Side-chain replacements in a minibinder against a bacterial A/B barrel protein

The target is a bacterial stress-response A/B barrel domain-containing protein, possibly one domain of it.

Target sequence: MTWTWQRPNLSGRIRFMNNTNQEDRKMIRHIFIGTFKEDISDEIKQKELADMKAMKDRIPGIVNQEVGFSTGWVGLQNQIVMTVDFQSKADFDAYMKHPYHAEYINQTGIDYFDTSSFVAAQFEY

The site comprises a helical stretch and the loop that follows it. The binder is a 69-residue miniprotein.

Starting binder sequence: QIELKTPEEAEAFARFMAELFQFLARMMGASGGGSSGEFAKYYTPEMLVRMARRRLERWRERQRARAAQ

The two are predicted to dock like this:
Amino acid sequence: MTWTWQRPNLSGRIRFMNNTNQEDRKMIRHIFIGTFKEDISDEIKQKELADMKAMKDRIPGIVNQEVGFSTGWVGLQNQIVMTVDFQSKADFDAYMKHPYHAEYINQTGIDYFDTSSFVAAQFEY
Amino acid sequence: QIELKTPEEAEAFARFMAELFQFLARMMGASGGGSSGEFAKYYTPEMLVRMARRRLERWRERQRARAAQ
């Protein structure tokens, strides 16, 4: 068997002085799924996506965020899907109350989403 | 403080308050599995008024833009 190393990337292995007691940390994932109202333009959908993406930079305590338009392969059409991860319930509570989420993003949500069909849920992992 | 200068503005503000309350109540009920009481943890009456005021301001901006055409 023959193989050749390609020129390696300059990223070295990082040696950590970390511990192995990471099993006790529970993460929290918040999920939101919203269906756009009829006649919401593509320009407005793109603006909503960008505004939701900005939460990571504006709201402390977000460990990871993914947001995108649903592919529509299965399920309801015309949706946006978001996940937001936190290290604690306290960080989730702070996110819920942060003015950018509570006062701005909730209002764009009321303007653009069919409020009868949205989903919000959280789980630990 | 909010100033409602016309009946149309008063109607718009009342509508915005109702929309905010309905959206937030549904969010809390759907996420809590029927448990009441979480709404006040995240939303105060003063916050709801601020949100409705902001919606009224945006509505006023749209009205001014239409009038300028």
């Amino acid at each position: 068997m023959t193989w050749t190393w390609q020129r390696p990337n300059l990223s070295g292995r990082i040696r950590f002085m970390n511990n192995t007691n990471q099993e006790d940390r529970k993460m929290i994932r918040h999920i939101f799924i919203g269906t756009f109202k009829e006649d919401i333009s593509d320009e407005i959908k793109q603006k909503e996506l960008a505004d939701m993406k900005a939460m990571k930079d504006r709201i402390p305590g977000i460990v990871n965020q993914e947001v995108g338009f649903s592919t529509g392969w299965v399920g309801l059409q015309n949706q946006i899907v978001m996940t937001v991860d936190f290290q604690s319930k306290a960080d989730f509570d702070a996110y819920m109350k942060h003015p950018y989420h509570a006062e701005y993003i909730n209002q764009t949500g009321i303007d653009y989403f069919d409020t009868s069909s949205f989903v919000a849920a959280q789980f630990e992992y | 403080q909010i100033e409602l200068k016309t009946p149309e503005e008063a109607e718009a503000f009342a509508r915005f308050m109702a929309e905010l309350f309905q959206f937030l109540a549904r969010m809390m009920g759907a996420s809590g599995g029927g448990s009441s009481g979480e709404f006040a943890k995240y939303y105060t009456p003063e916050m709801l008024v601020r949100m409705a005021r902001r919606r009224l301001e945006r509505w006023r901006e749209r009205q001014r833009a239409r009038a300028a055409q």

The binder's first helix lies against target Ile110 and the Thr115 to Phe118 loop. Its connecting loop meets target Asp93 and Asn106, and its second helix faces target Glu103, Gln107 and Asp111. All structures and binding effects here are computed, not measured, and may be mistaken. Every replacement is in the binder, and each variant is compared with the parent, the best design so far.

Is binding to the target diminished in the Leu20→Val + Arg26→Lys + Tyr42→Glu variant?

Prediction: Yes, diminished. In the parent, Arg26 hydrogen-bonds to the backbone of target Thr115 and Ser116, and Tyr42 to target Asp93. Lysine may bridge that backbone less well, and glutamate may repel the aspartate, but the variant has no reliable placement to confirm this.

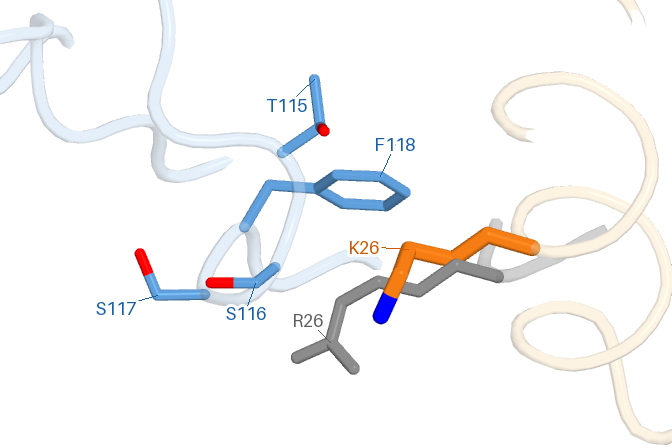
Arg26→Lys, with the old side chain gray, the new one orange, and target Thr115 to Phe118 blue. Each close-up shows one of several predicted models, with close polar atoms joined by dashes; a bond that most other predictions lack is treated as absent in the text.

What does Arg26→Lys + Tyr43→Gln + Arg50→Lys do to the strength of the complex?

Prediction: It weakens it. Besides the backbone bonds of Arg26, this puts at risk the hydrogen bond from Tyr43 to target Asn106 and the salt bridge from Arg50 to target Glu103. The new contacts are uncertain, but conserving charge seems insufficient.

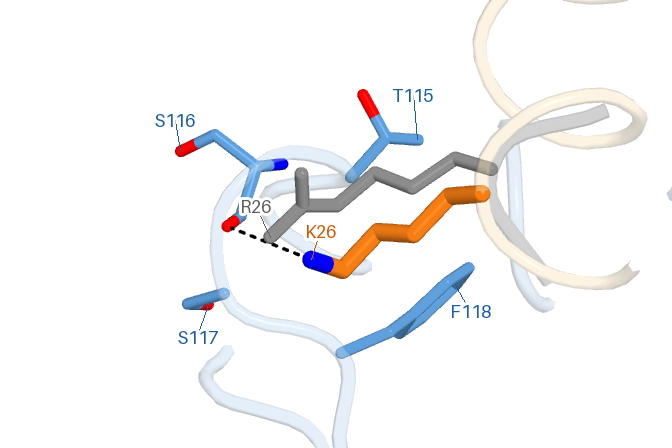
Arg26→Lys beside target Thr115, Ser116, Ser117 and Phe118.

Does Leu20→Val + Gln22→Ala + Lys41→Pro sacrifice binding strength?

Prediction: No, strength improves greatly, and this variant becomes the parent. Val20 still rests on target Ile110, and Ala22 grazes target Thr115. Pro41 gives up a salt bridge to target Asp93 but removes a positive charge near target Lys89, and may stiffen the binder's loop. Arg26 also gains a hydrogen bond to the backbone of target Phe118. No single replacement can be credited.

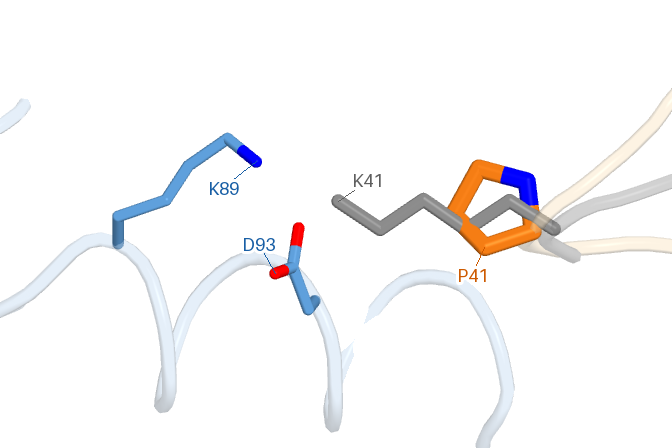
Lys41→Pro beside target Lys89 and Asp93.

Would the Val20→Phe + Met47→Leu + Arg50→Asn variant bind the target less well than the parent?

Prediction: Yes, less well. Asn50 touches target Glu103 but cannot keep the salt bridge, and bulky Phe20 only brushes target Ile110, where valine packed. New contacts, including Leu47 against target Ala102, apparently do not compensate.

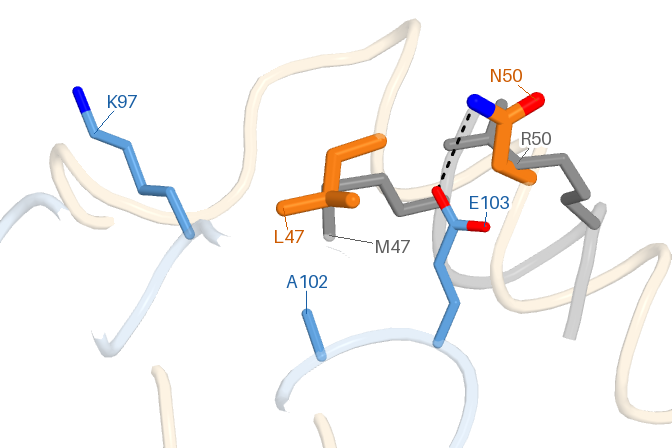
Met47→Leu + Arg50→Asn near target Lys97, Ala102 and Glu103.

Is the Phe23→Met + Arg26→Tyr + Tyr43→Arg variant worse at binding than the parent?

Prediction: Yes, far worse. The parent's Phe23 sits among target Asn106, Gly109, Ile110 and Phe118. Flexible methionine may fill that space poorly, and tyrosine lacks arginine's array of hydrogen-bond donors. The variant cannot be placed with confidence, so these reasons are tentative.

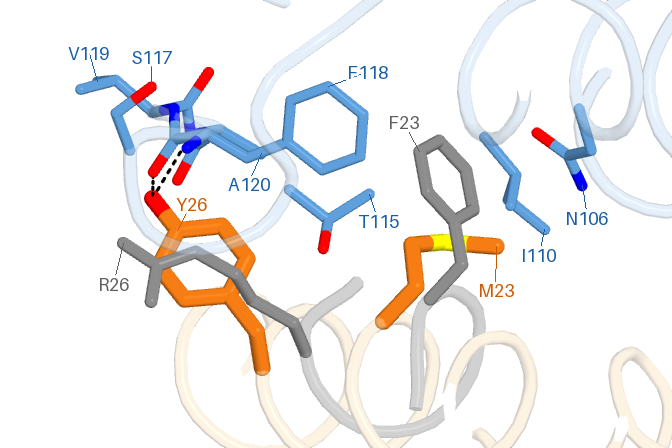
Phe23→Met + Arg26→Tyr near target Asn106, Ile110, Thr115 and Phe118.

Is binding diminished in the Phe23→Glu + Tyr42→Ala + Met51→Leu variant?

Prediction: Yes, severely. No dependable arrangement emerges. Judging from the parent, Glu23 would put a charge on a largely nonpolar patch, and Ala42 would be too short to cover target Asp93, Met96 and Lys97 as tyrosine does.

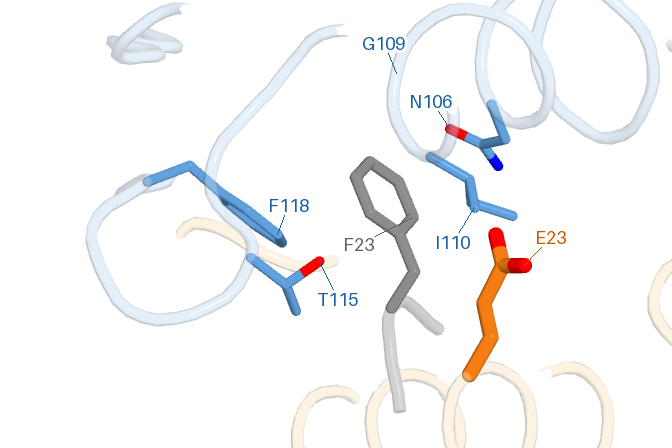
Phe23→Glu, overlaid on the parent's pose, near target Asn106, Gly109, Ile110 and Phe118.

What does Glu19→Phe + Arg26→Val + Tyr43→Glu do to the strength of the complex?

Prediction: It weakens it greatly. Valine's side chain cannot make the hydrogen bonds of Arg26, and Glu43 lacks the ring that lies on target Ala102. Either loss could matter, although the variant's own contacts remain unresolved.

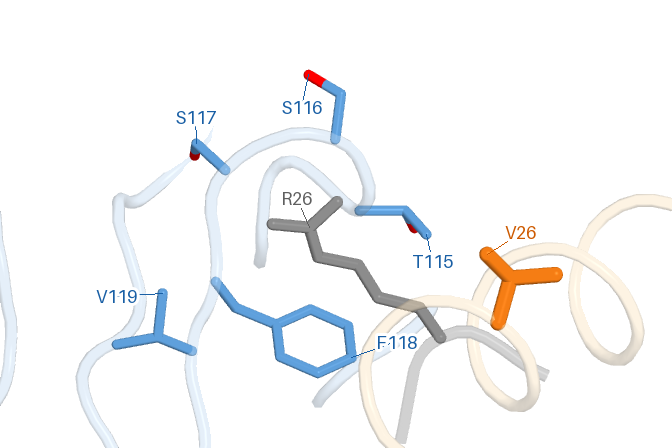
Arg26→Val, overlaid on the parent's pose, beside target Thr115 to Val119.

Does Ala18→Glu + Glu19→Ile + Arg58→Gln sacrifice binding strength?

Prediction: Yes, a great deal. Position 18 stays off the interface and position 19 remains marginal, while Gln58 loses the salt bridge to target Asp111. That is the most direct explanation, though Val20 and Leu24 also lose their packing.

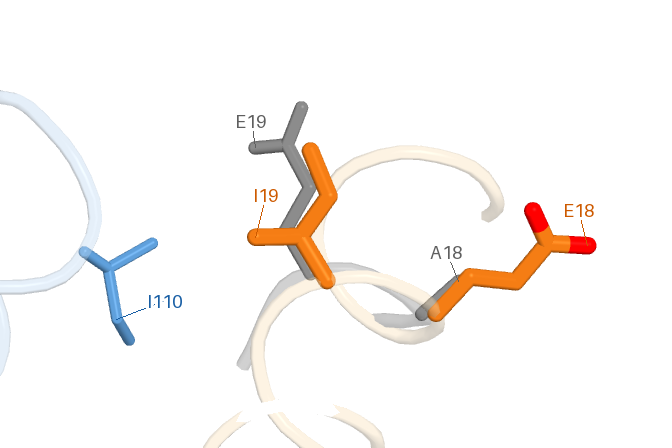
Ala18→Glu + Glu19→Ile with target Ile110.

Would the Ala52→Leu + Arg54→Phe + Gln63→Glu variant bind less well than the parent?

Prediction: Yes, much less well. Arg54 only skims target Gln107, whereas Phe54 settles against target Tyr104 and Gln107; positions 52 and 63 make no lasting contact. The binder shifts, however, and Val20 and Phe23 lose packing. The new contact may come at the first helix's expense.

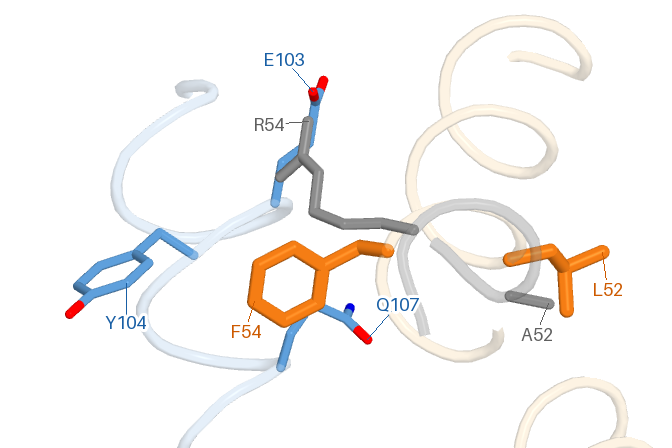
Ala52→Leu + Arg54→Phe with target Glu103, Tyr104 and Gln107.

Is the Ala18→Arg + Met27→Leu + Gly33→Asp variant worse at binding than the parent?

Prediction: No, they are comparable, and the parent is kept. Met27 touches target Phe32 and Phe118, while Leu27 touches target Met96 and Phe118, plausibly an even hydrophobic trade. Arg18 and Asp33 do not engage the target.

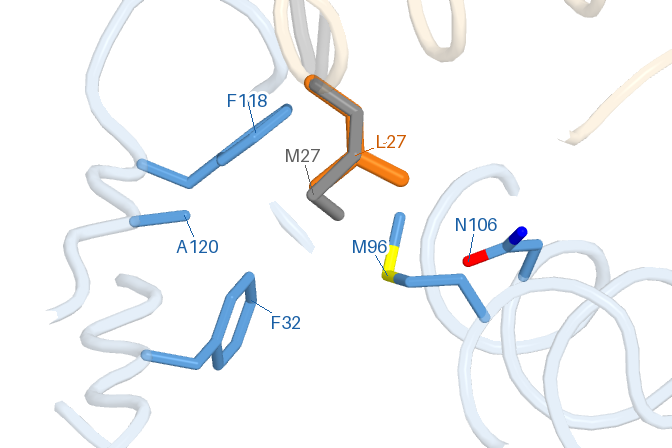
Met27→Leu among target Phe32, Met96 and Phe118.

Is binding diminished in the Phe21→Tyr + Met27→Leu + Ser36→Ala variant?

Prediction: No, it is enhanced, and this variant becomes the parent. Leu27 makes the same trade, and Tyr43 now also lies against target Met96 and hydrogen-bonds to its backbone. Tyr21 and Ala36 have no steady target contact but may help shape the binder. Since Leu27 also appears in the preceding variant, it cannot take the credit alone.

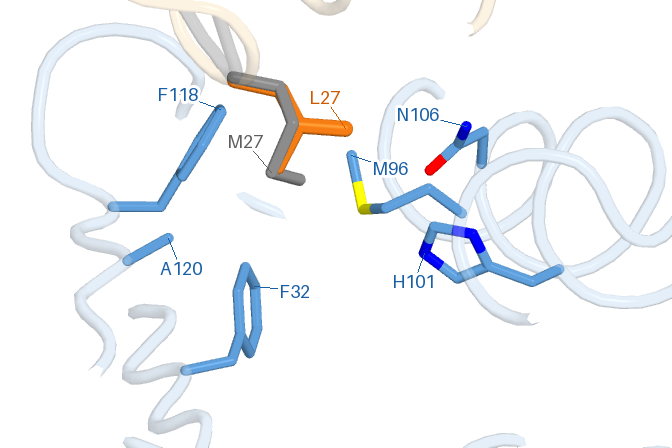
Met27→Leu among target Phe32, Met96, His101 and Phe118.

What does Arg26→Phe + Met47→Tyr + Arg58→His do to the strength of the complex?

Prediction: It weakens it sharply. Phe26 touches the target loop without arginine's backbone bonds, and His58 loses the salt bridge to target Asp111. Tyr47 adds hydrogen bonds to target Ala102 and Asn106, seemingly too little in return.

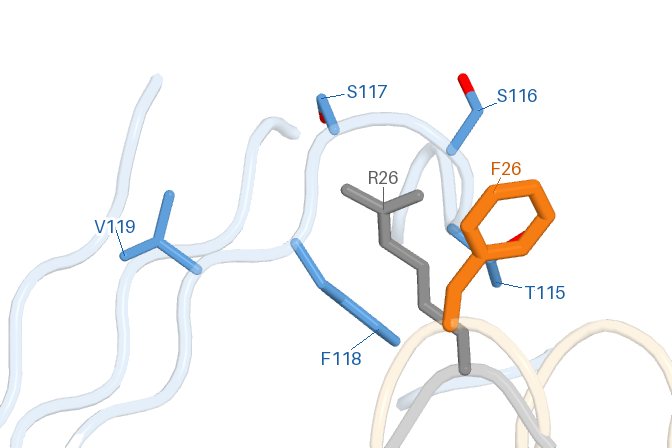
Arg26→Phe beside target Thr115 to Val119.

Does Ala18→Arg + Glu19→Arg + Leu24→Asp sacrifice binding strength?

Prediction: Yes, heavily. The parent's Leu24 rests against target Asn106, where a charged aspartate may be costly to bury. With no trustworthy placement for the variant, the arginines cannot be excluded as contributors.

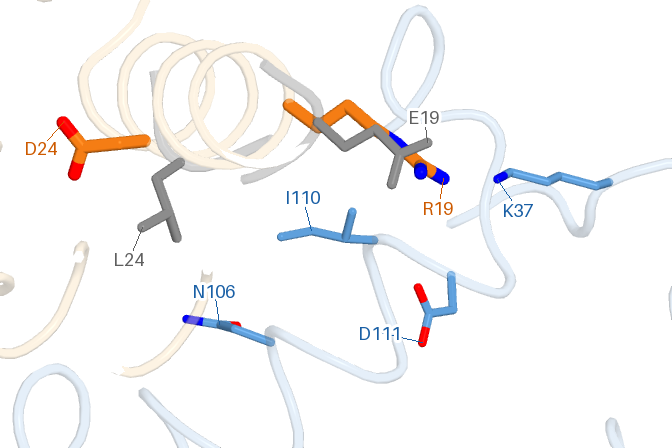
Glu19→Arg + Leu24→Asp near target Lys37, Asn106, Ile110 and Asp111.

Would the Lys5→Arg + Leu24→Asp + Glu38→Asp variant bind less well than the parent?

Prediction: Yes, far less well. Asp24 loses contact with target Asn106, and neighboring Val20, Phe23 and Arg26 each lose packing. The other replacements are conservative and off the interface, which points toward position 24.

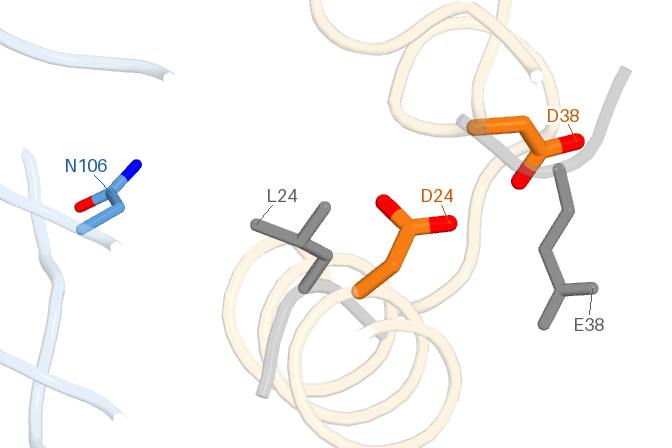
Leu24→Asp + Glu38→Asp with target Asn106.

Is the Ala18→Arg + Leu24→Asp + Gly37→Glu variant worse at binding than the parent?

Prediction: Yes, much worse. Asp24 again leaves target Asn106, the binder shifts, and the same neighbors loosen. Large losses with different accompanying replacements suggest that Leu24 helps seat the first helix.

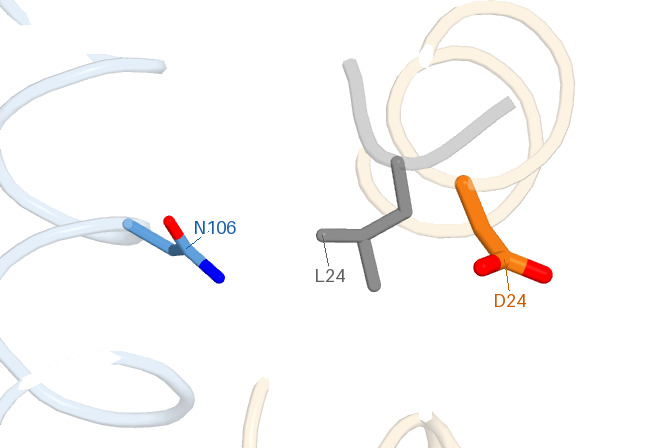
Leu24→Asp with target Asn106.

Is binding diminished in the Arg26→Ile + Arg50→Lys + Arg55→Leu variant?

Prediction: Yes, greatly. The parent's Arg55 hydrogen-bonds to target Gln107 and pairs with target Asp111. Leucine's side chain can do neither, and Ile26 cannot supply arginine's bonds to the target loop. Lost polar contacts are a likely cause, though the variant's position is uncertain.

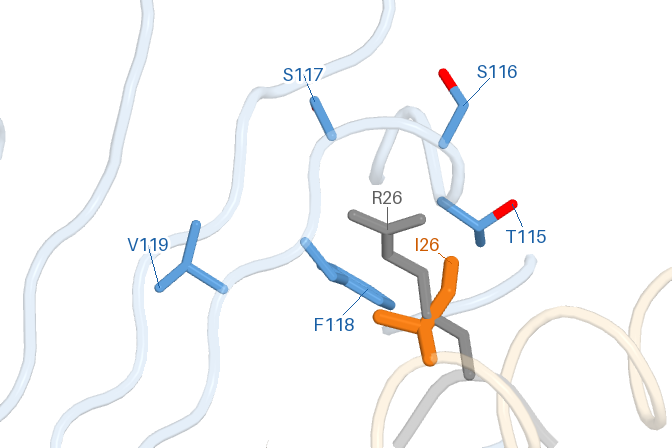
Arg26→Ile beside target Thr115 to Val119.

What does Glu19→Arg + Gly33→Asp + Phe39→Leu do to the strength of the complex?

Prediction: It weakens it. Direct contacts do not explain this: position 19 still just grazes target Ile110, and the other two stay off the interface. Tyr43 loses its hold on target Met96, so the binder's loop may be disturbed.

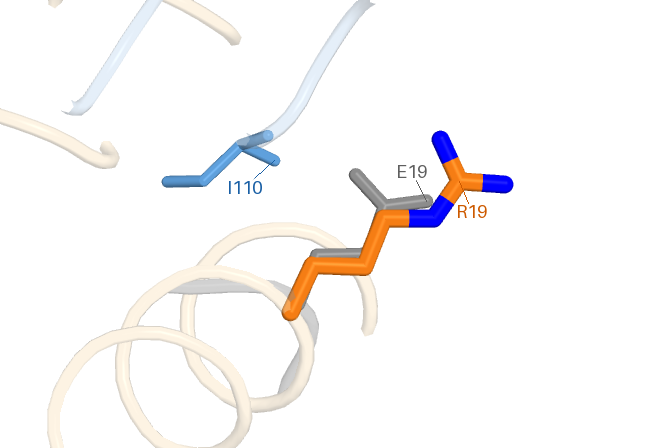
Glu19→Arg near target Ile110.

Does Phe16→Glu + Phe23→Tyr + Gly37→Glu sacrifice binding strength?

Prediction: Yes, a great deal. Tyr23 keeps most of the ring's contacts but exchanges target Asn106 for Thr115. Leu24 also leaves target Asn106, and Tyr43 leaves target Met96. The added hydroxyl may fit poorly, or Glu16, away from the target, may unsettle the binder's fold.

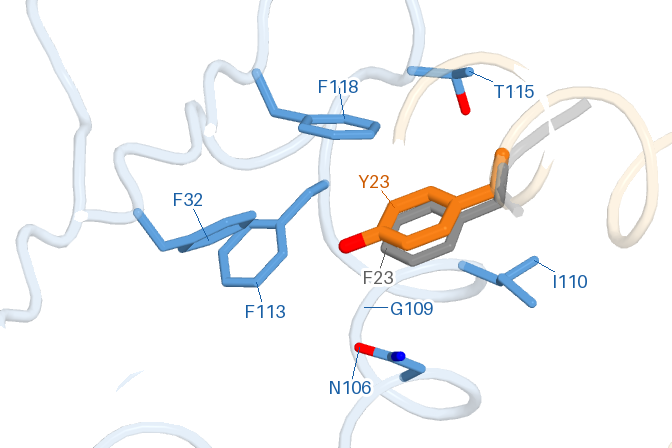
Phe23→Tyr among target Asn106, Gly109, Ile110, Thr115 and Phe118.

The best design overall carries Leu20→Val + Gln22→Ala + Lys41→Pro together with Phe21→Tyr + Met27→Leu + Ser36→Ala. It is predicted to bind far better than the start, with a confidently modelled interface.

Final binder sequence: QIELKTPEEAEAFARFMAEVYAFLARLMGASGGGSAGEFAPYYTPEMLVRMARRRLERWRERQRARAAQ

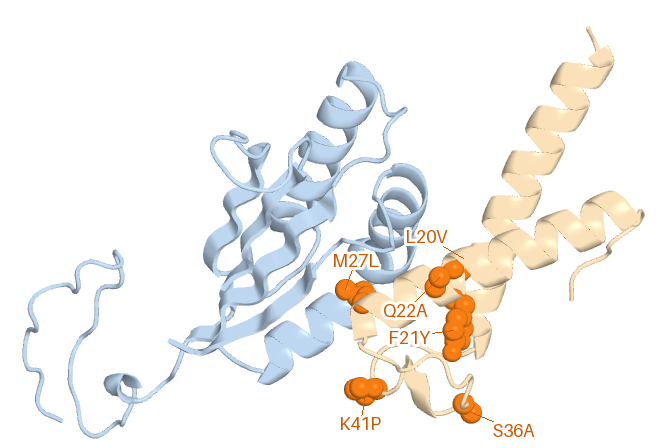
The final complex, with the target pale blue, the binder pale orange, and side chains that differ from the start as orange spheres.

On the binder's first helix, the predictions favor a hydrophobic face: compact Val20 on target Ile110, Phe23 between target Ile110 and Phe118, Leu24 on target Asn106, and leucine or methionine at 27 against target Phe118. They also favor Arg26, which donates hydrogen bonds to the target loop's backbone; every variant replacing it fares worse, even with lysine. In the binder's loop, Tyr42 and Tyr43 combine ring packing on target Met96 with hydrogen bonds to target Asp93 and Asn106. On the second helix, Met47 and Met51 supply packing, Arg50 pairs with target Glu103, and Arg55 and Arg58 pair with target Asp111.

Because the replacements come in groups, these preferences are inferences. The predictions argue against acidic residues at binder positions 23 and 24, removing the loop tyrosines, neutralizing the salt-bridging arginines, and adding bulk at the interface's edge that displaces the first helix.